The target, an ABM domain-containing protein from Actinomycetes (possibly one domain of it): MITFVNRFTLTGEAEEFEKAFDSTAAFLRAQPGLIKYTLSRQLDEPTSYINIALWESADALRAALAHPDFGNHAKAMRGLAESQGAVFGPRLSFDAPVAEAA

The starting binder, a nanobody of 121 residues: EVQLVESGGGLVQPGGSLRLSCAASGRTSSLYYMGWFRQAPGKGRELVASIDLDKGSTYYPDSVEGRFTISRDNAKRMVYLQMNSLRAEDTAVYYCAASEDSGSDFLYDYWGQGTQVTVSS

Folding the sequences together gives this model.
Amino acid sequence: MITFVNRFTLTGEAEEFEKAFDSTAAFLRAQPGLIKYTLSRQLDEPTSYINIALWESADALRAALAHPDFGNHAKAMRGLAESQGAVFGPRLSFDAPVAEAA
Amino acid sequence: EVQLVESGGGLVQPGGSLRLSCAASGRTSSLYYMGWFRQAPGKGRELVASIDLDKGSTYYPDSVEGRFTISRDNAKRMVYLQMNSLRAEDTAVYYCAASEDSGSDFLYDYWGQGTQVTVSS
Repeated sequence: MITFVNRFTLTGEAEEFEKAFDSTAAFLRAQPGLIKYTLSRQLDEPTSYINIALWESADALRAALAHPDFGNHAKAMRGLAESQGAVFGPRLSFDAPVAEAA
Repeated sequence: EVQLVESGGGLVQPGGSLRLSCAASGRTSSLYYMGWFRQAPGKGRELVASIDLDKGSTYYPDSVEGRFTISRDNAKRMVYLQMNSLRAEDTAVYYCAASEDSGSDFLYDYWGQGTQVTVSS
């Protein structure tokens, strides 16, 4: 299991960026190996976003990002934000119990 | 705004060698990584080599480690893939790819048209 982190700095409108991201995520949700993701907006710098995604393996992530249908999504997002990606392996973790009332 | 053109593919016997070339043109100053992917019929694209265009550091998966070597000519914005000890399972279309992502060699923005490599006796 690996973590794919993307830091985005908006160059376009936030609403358009979030729509483009969600369209990209819809494609990625259909690919083998995506476990979860969360796109978050920096509270004190609203032009900054981070996506944290869990994938089953680095190979699964590479295959998804190399898929021919992914390229148009990546192009659309680059029109709205600059990005830096990095891949991490797990070291230390903690999961708190989830309250039933969620 | 970046274009990639592969060359050097062909037919080779098992155990043979080929050298692939990729020329990058357009706004190449924005590129941080280049790499080679391959795709066998009915399969997804698999990364076989990548290179950091600034630092020169390289990556290879286990399936080609020790047999394939990526190299670069920064002045010409060229990358090369030397493929040695070729096997039938190396038969695929090979794609050159380039990335504007400074943080990793996972996301590739530009792709060439591909060049066929066939390893057959």

The site has a helical part, which includes target residues A58, L61, R62, L65, A66, F70 and R78, and a strand part, which includes N6, F8, E82 to G85, and V87. The nanobody meets it mainly through CDR3, with framework residues resting against the helical part. Numbering is sequential along each chain and follows no antibody scheme.

Every structure here is a computed prediction, and every effect is an assessment of that modelled interface, with nothing measured. Each variant is made from the incumbent, the best design so far, and compared with it. Mutations are always in the binder.

What happens with D101→L, in CDR3?

Result: The predicted effect is negative. The aspartate lies against target Q84 and hydrogen-bonds to the backbone of G85, whereas leucine only grazes G85. Binder D105 also loses its backbone hydrogen bond to target R62. A hydrophobic side chain probably sits poorly beside this polar stretch of strand.

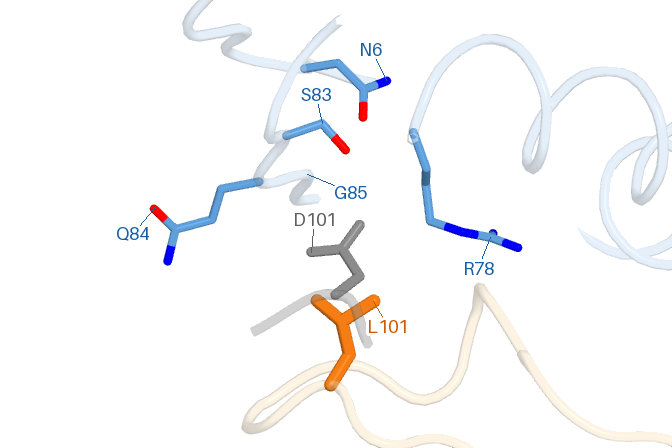
D101→L near target R78, S83, Q84 and G85, with the old side chain in gray, the new one in orange and target residues in blue. Dashes in these pictures mark polar contacts in a single prediction; a bond that most other predictions lack is treated as absent in the text.

How about F106→N, further along the same loop?

Result: Here the predicted effect is strongly negative. The phenylalanine ring nestles among target A58, L61, R62 and V87, and with asparagine the complex can no longer be modelled reliably. A small polar amide is presumably a poor filling for this largely hydrophobic patch.

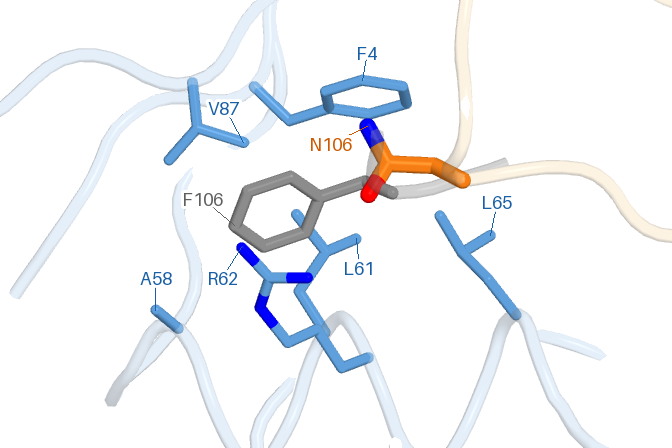
F106→N among target A58, L61, R62 and V87.

What if Y59→D, in CDR2, is combined with D101→E and D109→L, in CDR3?

Result: Together they have a negative predicted effect. Y59 only brushes target R62, but D101 engages the strand and D109 forms a salt bridge with target R78, which leucine cannot do. With no dependable placement for the variant and no mutation isolated, the cause stays open.

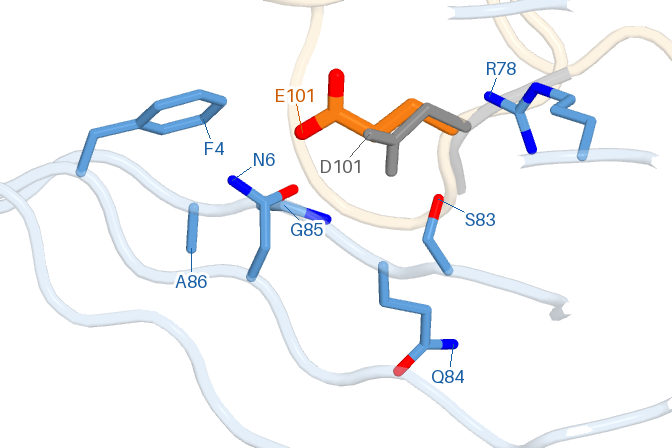
D101→E, laid onto the earlier design's pose, near target R78, S83, Q84 and G85.

Now F106→R: how does arginine compare with the ring?

Result: The predicted effect is large and negative, and the binder's position becomes uncertain. Arginine would bring a charge into the patch formed by target A58, L61 and V87, next to the equally positive R62. Taken with asparagine, this suggests that the patch favors a nonpolar occupant.

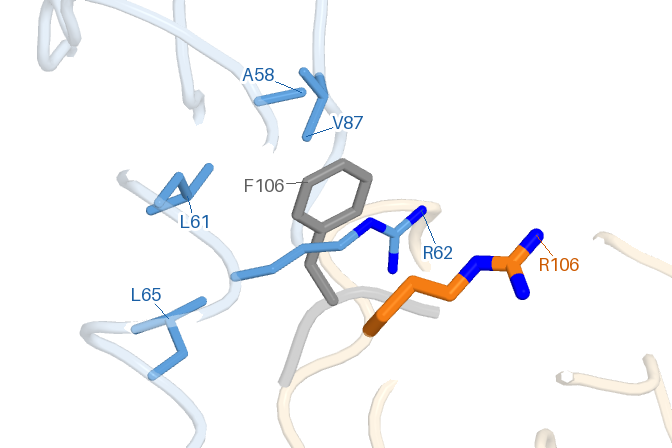
F106→R, laid onto the earlier design's pose, among target A58, L61, R62 and V87.

What does Y59→F do?

Result: The predicted effect is neutral, and the incumbent stays. Either ring makes only glancing contact with target R62, so the tyrosine hydroxyl seems to add little at this edge of the interface.

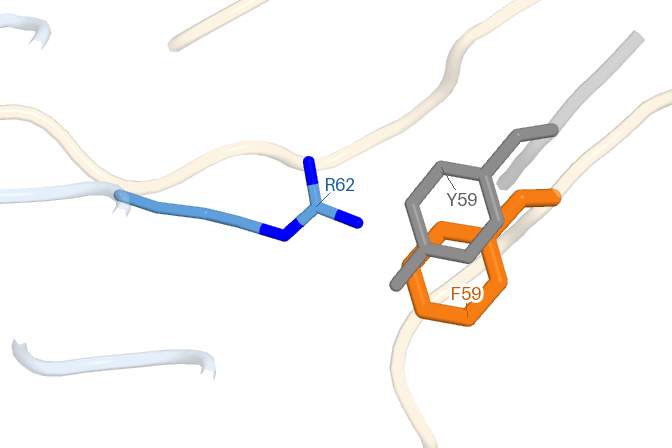
Y59→F beside target R62.

Suppose D101→I and F106→L come together. What then?

Result: The pair has a strongly negative predicted effect, and no trustworthy arrangement emerges. Isoleucine cannot hydrogen-bond through its side chain near target G85, and leucine offers A58, L61, R62 and V87 less surface than a ring does. Either could matter, so we cannot tell whether leucine alone would serve at 106.

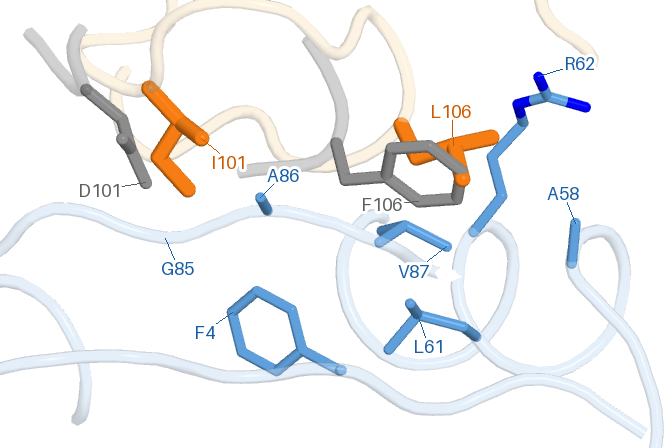
F106→L and D101→I with target A58, L61, R62, G85 and V87.

And three amides at once, Y59→Q, D101→Q and D109→N?

Result: The predicted effect comes out negative. Q59 skims target R62 just as tyrosine does. Q101 trades the contacts with target Q84 and G85 for a hydrogen bond to S83, while uncharged N109 gives up the salt bridge and hardly reaches R78. The lost charge pair is a plausible cause, though it is not tested alone.

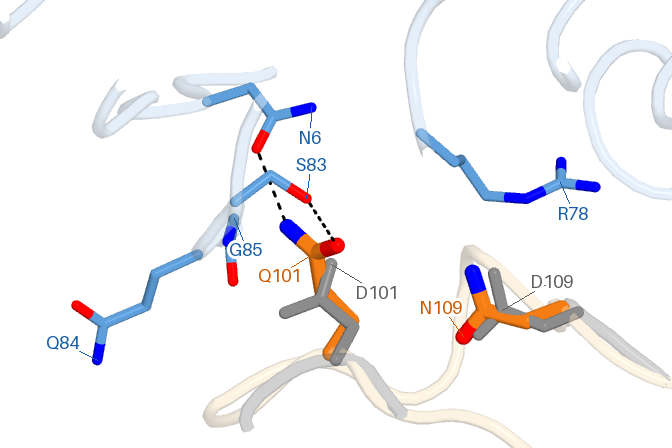
D101→Q and D109→N near target R78, S83, Q84 and G85.

What about D101→V by itself?

Result: For valine, the predicted effect is negative. The contact with target Q84 and the hydrogen bond to G85 give way to faint touches on R78 and G85. As with leucine, a nonpolar group seems to gain little in these polar surroundings.

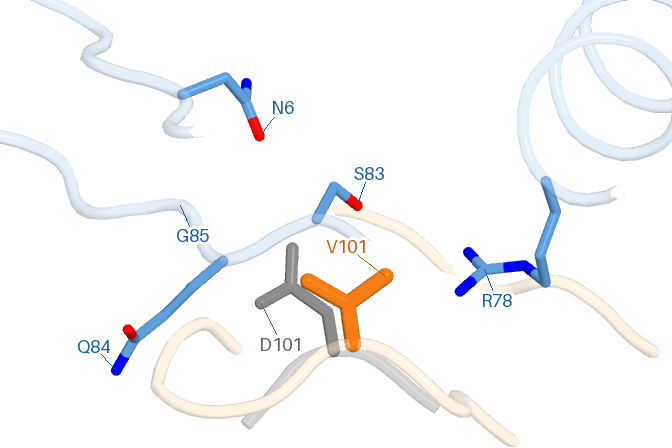
D101→V near target R78, S83, Q84 and G85.

And D101→S?

Result: This time the predicted effect is neutral, leaving the incumbent in place. Serine makes no lasting contact with the target, so the aspartate's hydrogen bond to G85 is evidently dispensable. The cost of leucine and valine may therefore come more from their hydrophobic bulk than from the missing bond.

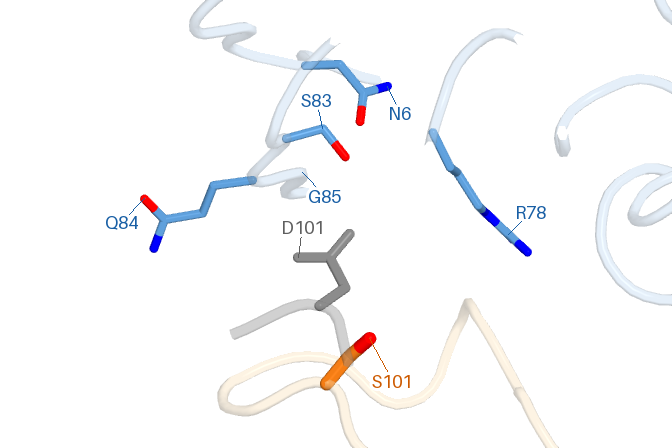
D101→S near target R78, S83, Q84 and G85.

Where do Y59→F, S102→G and G103→Q take us?

Result: The predicted effect is negligible, and none is kept. F59 still brushes target R62, G102 drops the serine's hydrogen bond to Q84, and Q103 lightly touches Q84 and G85. Binder L107 also slips off target L65. These contacts may be minor, or the changes may offset one another.

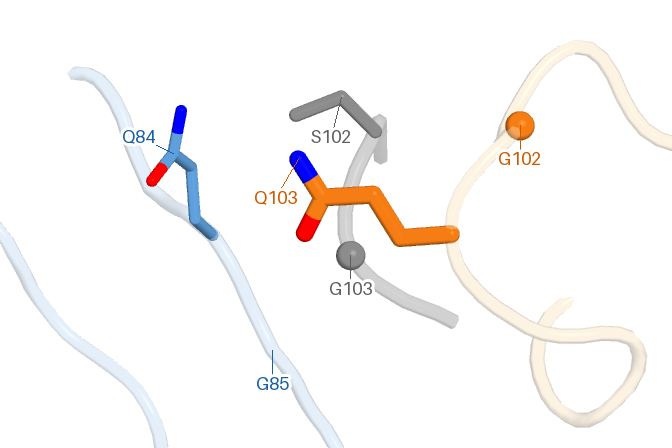
G103→Q and S102→G beside target Q84 and G85.

What comes of G103→T?

Result: Neutral is the predicted effect, so glycine stays. Where glycine just skirts target G85 and A86, threonine hydrogen-bonds to the G85 backbone, but binder L107 again loses its contact with L65. A bond gained in one place may be paid for elsewhere in the loop.

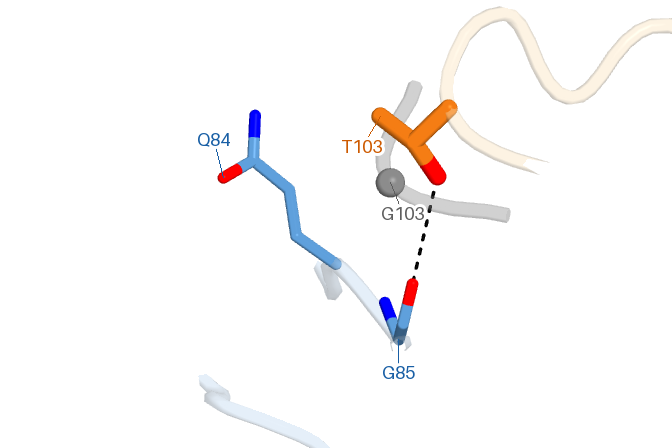
G103→T beside target Q84 and G85.

Consider D101→Y, L107→P and D109→Q. How do they fare?

Result: Their predicted effect is severely negative, and the model cannot place the binder with confidence. Tyrosine adds bulk by target Q84, proline restricts the backbone where leucine rests on L65 and F70, and glutamine removes the charge facing R78. Any of these might contribute.

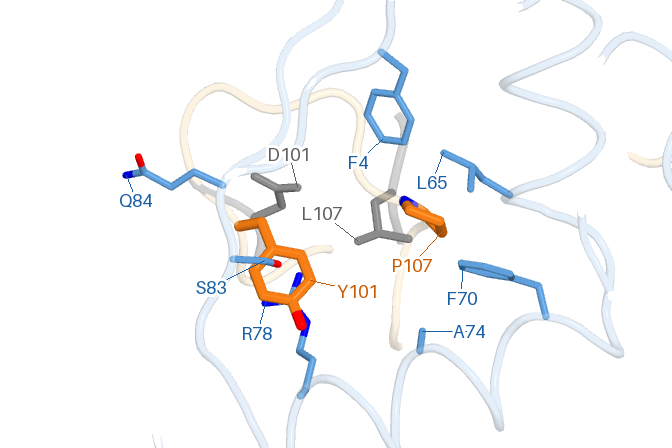
D101→Y and L107→P, laid onto the earlier design's pose, with target L65, F70, R78 and Q84.

What about E100→R, S104→T and Y108→I, all in CDR3?

Result: The predicted effect is positive, and all three pass into the new incumbent. E100 scarcely reaches target R78, whereas R100 lies against it despite their like charges. T104 presses on target G85, replacing the serine's backbone-to-backbone hydrogen bond. Neither tyrosine nor isoleucine at 108 holds a consistent contact, and binder D105 loses its backbone hydrogen bond to R62. Closer packing may help, but the contacts do not clearly explain the gain, and no mutation can claim it alone.

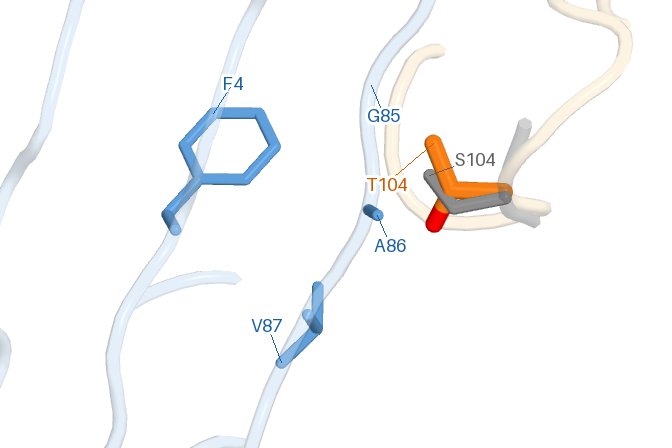
S104→T near target F4, G85, A86 and V87.

On that incumbent, what do K55→R, in CDR2, D101→N and I108→R do?

Result: A large negative effect is predicted, with no reliable model of the complex. Neither K55 nor I108 has a persistent target contact to lose, while D101 engages Q84 and G85. The variant is more positively charged, which might sit badly with target R62 and R78, but the contacts leave the outcome unexplained.

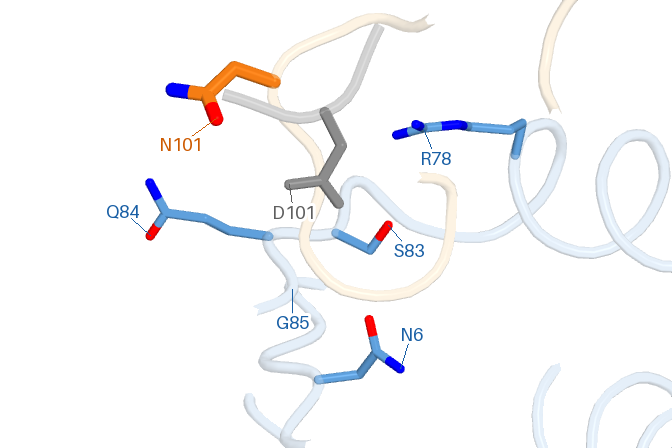
D101→N, laid onto the earlier design's pose, near target R78, S83, Q84 and G85.

How does S102→R fare?

Result: Its predicted effect is positive, and it joins the incumbent. Serine offers a hydrogen bond to target Q84. Arginine lies along Q84, reaches E82 for a salt bridge, and pairs its backbone with that of S83. A long, positive side chain seems well matched to this acidic spot on the strand.

Other contacts shift too. Binder D101 gains a hydrogen bond to target S83, R100 gains one to the R78 backbone, and framework R45 meets P68, while L107 loses a contact with F4.

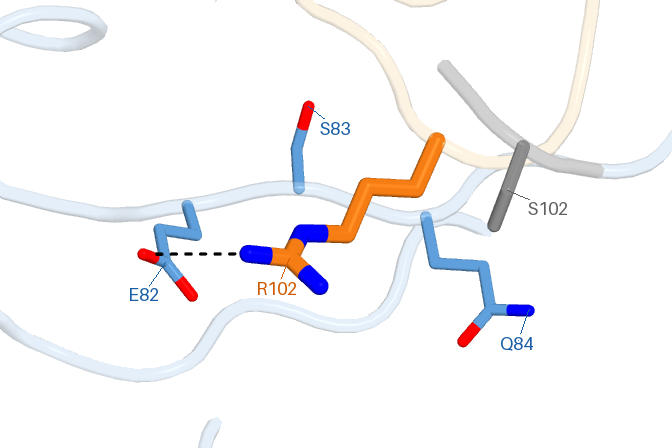
S102→R with target E82, S83 and Q84.

What if R100→E, restoring the original residue, comes with L107→W?

Result: The predicted effect is positive, making this variant the incumbent. At 100, a hydrogen bond to the target R78 backbone and a close approach of like charges give way to packing and a salt bridge with R78. At 107, leucine touches target F70 and R78, while tryptophan extends to N6, F8, A74 and M77 as well. The broad indole appears to fill a mostly hydrophobic pocket between helix and strand, though this variant cannot separate the two mutations.

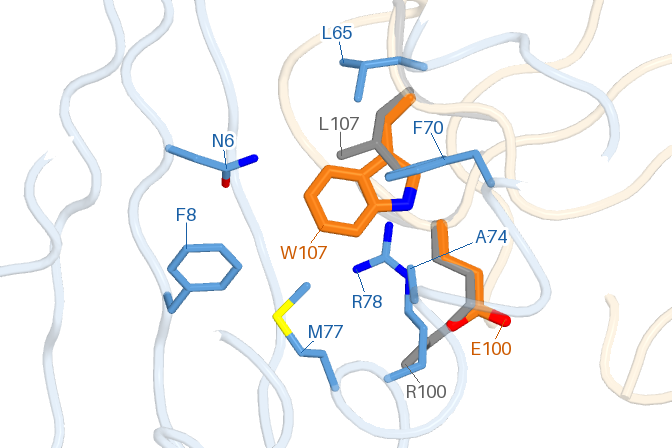
L107→W and R100→E with target N6, F8, F70, A74, M77 and R78.

What follows from I108→V with D109→T?

Result: The predicted effect is sharply negative. In the incumbent, I108 now rests on target A66 and shares a backbone hydrogen bond with L65. V108 has neither contact, its backbone bonding to R78 instead. T109 loses the aspartate's salt bridge and only grazes R78.

Binder E100 and D101 lose packing on target R78 and S83 respectively, and R102 loses its backbone bond to S83. New contacts from binder F37 to R62 and W107 to F4 do not compensate. The loop seems to shift as a whole, and either mutation could be responsible.

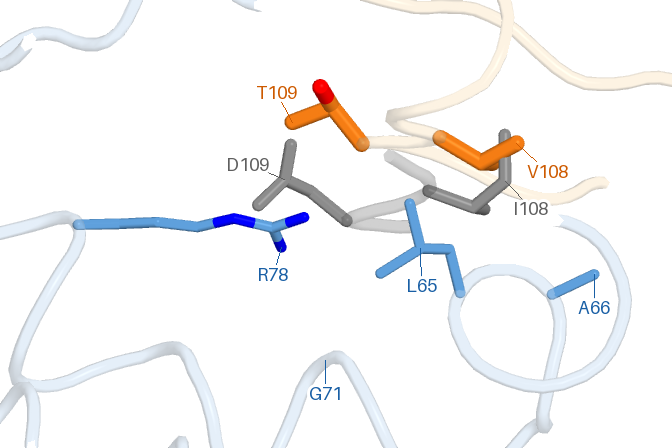
I108→V and D109→T with target L65, A66, G71 and R78.

What does E100→G do?

Result: The predicted effect is essentially neutral, and glutamate is retained. Glycine replaces the packing and salt bridge with a hydrogen bond from its backbone to target R78, and binder D109 packs less against that arginine. The salt bridge at 100 thus looks optional, which hints that tryptophan supplies much of the earlier paired gain.

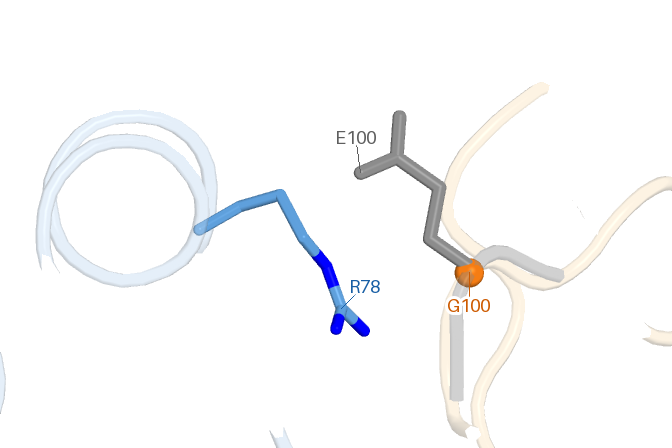
E100→G beside target R78.

And G103→R?

Result: Arginine's predicted effect is strongly negative. Glycine only skims target Q84 and G85, yet the variant has no dependable placement. Threonine and glutamine are tolerated here in the starting design, so glycine itself may not be required. Arginine's length, or its charge next to binder R102, could be the problem, but the contacts do not say.

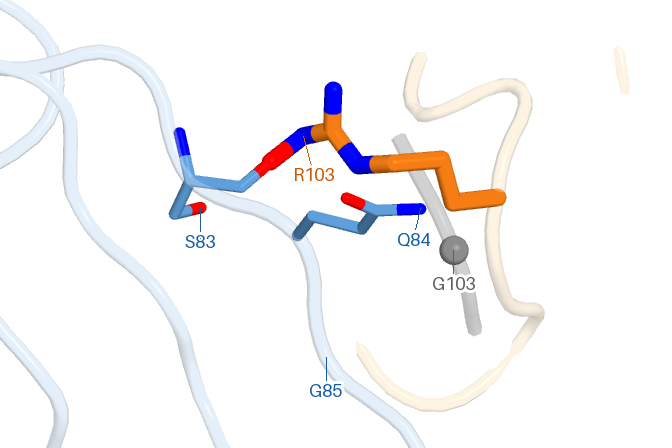
G103→R near target S83, Q84 and G85.

The best design overall carries S102→R, S104→T, L107→W and Y108→I, with position 100 back at glutamate. Its predicted interface is confident and far better than that of the starting design.

Its sequence: EVQLVESGGGLVQPGGSLRLSCAASGRTSSLYYMGWFRQAPGKGRELVASIDLDKGSTYYPDSVEGRFTISRDNAKRMVYLQMNSLRAEDTAVYYCAASEDRGTDFWIDYWGQGTQVTVSS

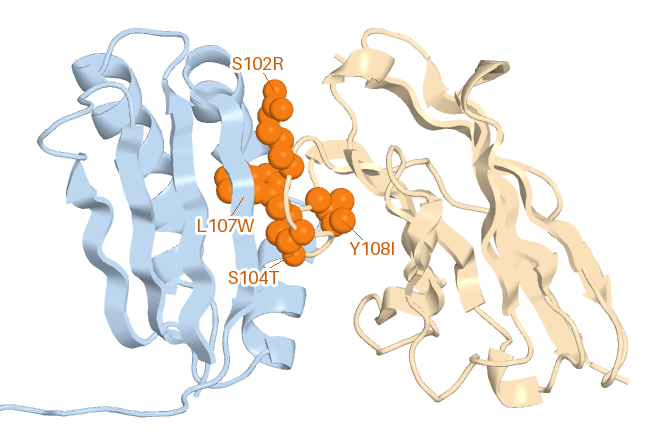
The whole final complex, with the target in pale blue, the binder in pale orange and side chains that differ from the start as orange spheres.

So what does this target want from a binder? The predictions favor a CDR3 with aromatic anchors: F106 against target A58, L61, R62 and V87, and W107 in the pocket lined by F8, F70, A74 and M77. Around them they favor complementary charges, with binder R102 facing target E82, D105 facing R62 and D109 facing R78. The evidence is most direct for F106 and R102, since D105 is never mutated and positions 107 and 109 change only in combinations.

In support, the best model has binder T104 on target G85, I108 against L65 and A66, and framework F37, R45, L47 and W111 on R62, A66 and P68. Position 101 does best with aspartate or serine, while position 100 accepts glutamate or glycine and position 59 tyrosine or phenylalanine.

The predictions argue against asparagine or arginine at 106, leucine or valine at 101, and arginine at 103. They also urge caution over removing the acid at 109, since every variant that does so fares worse.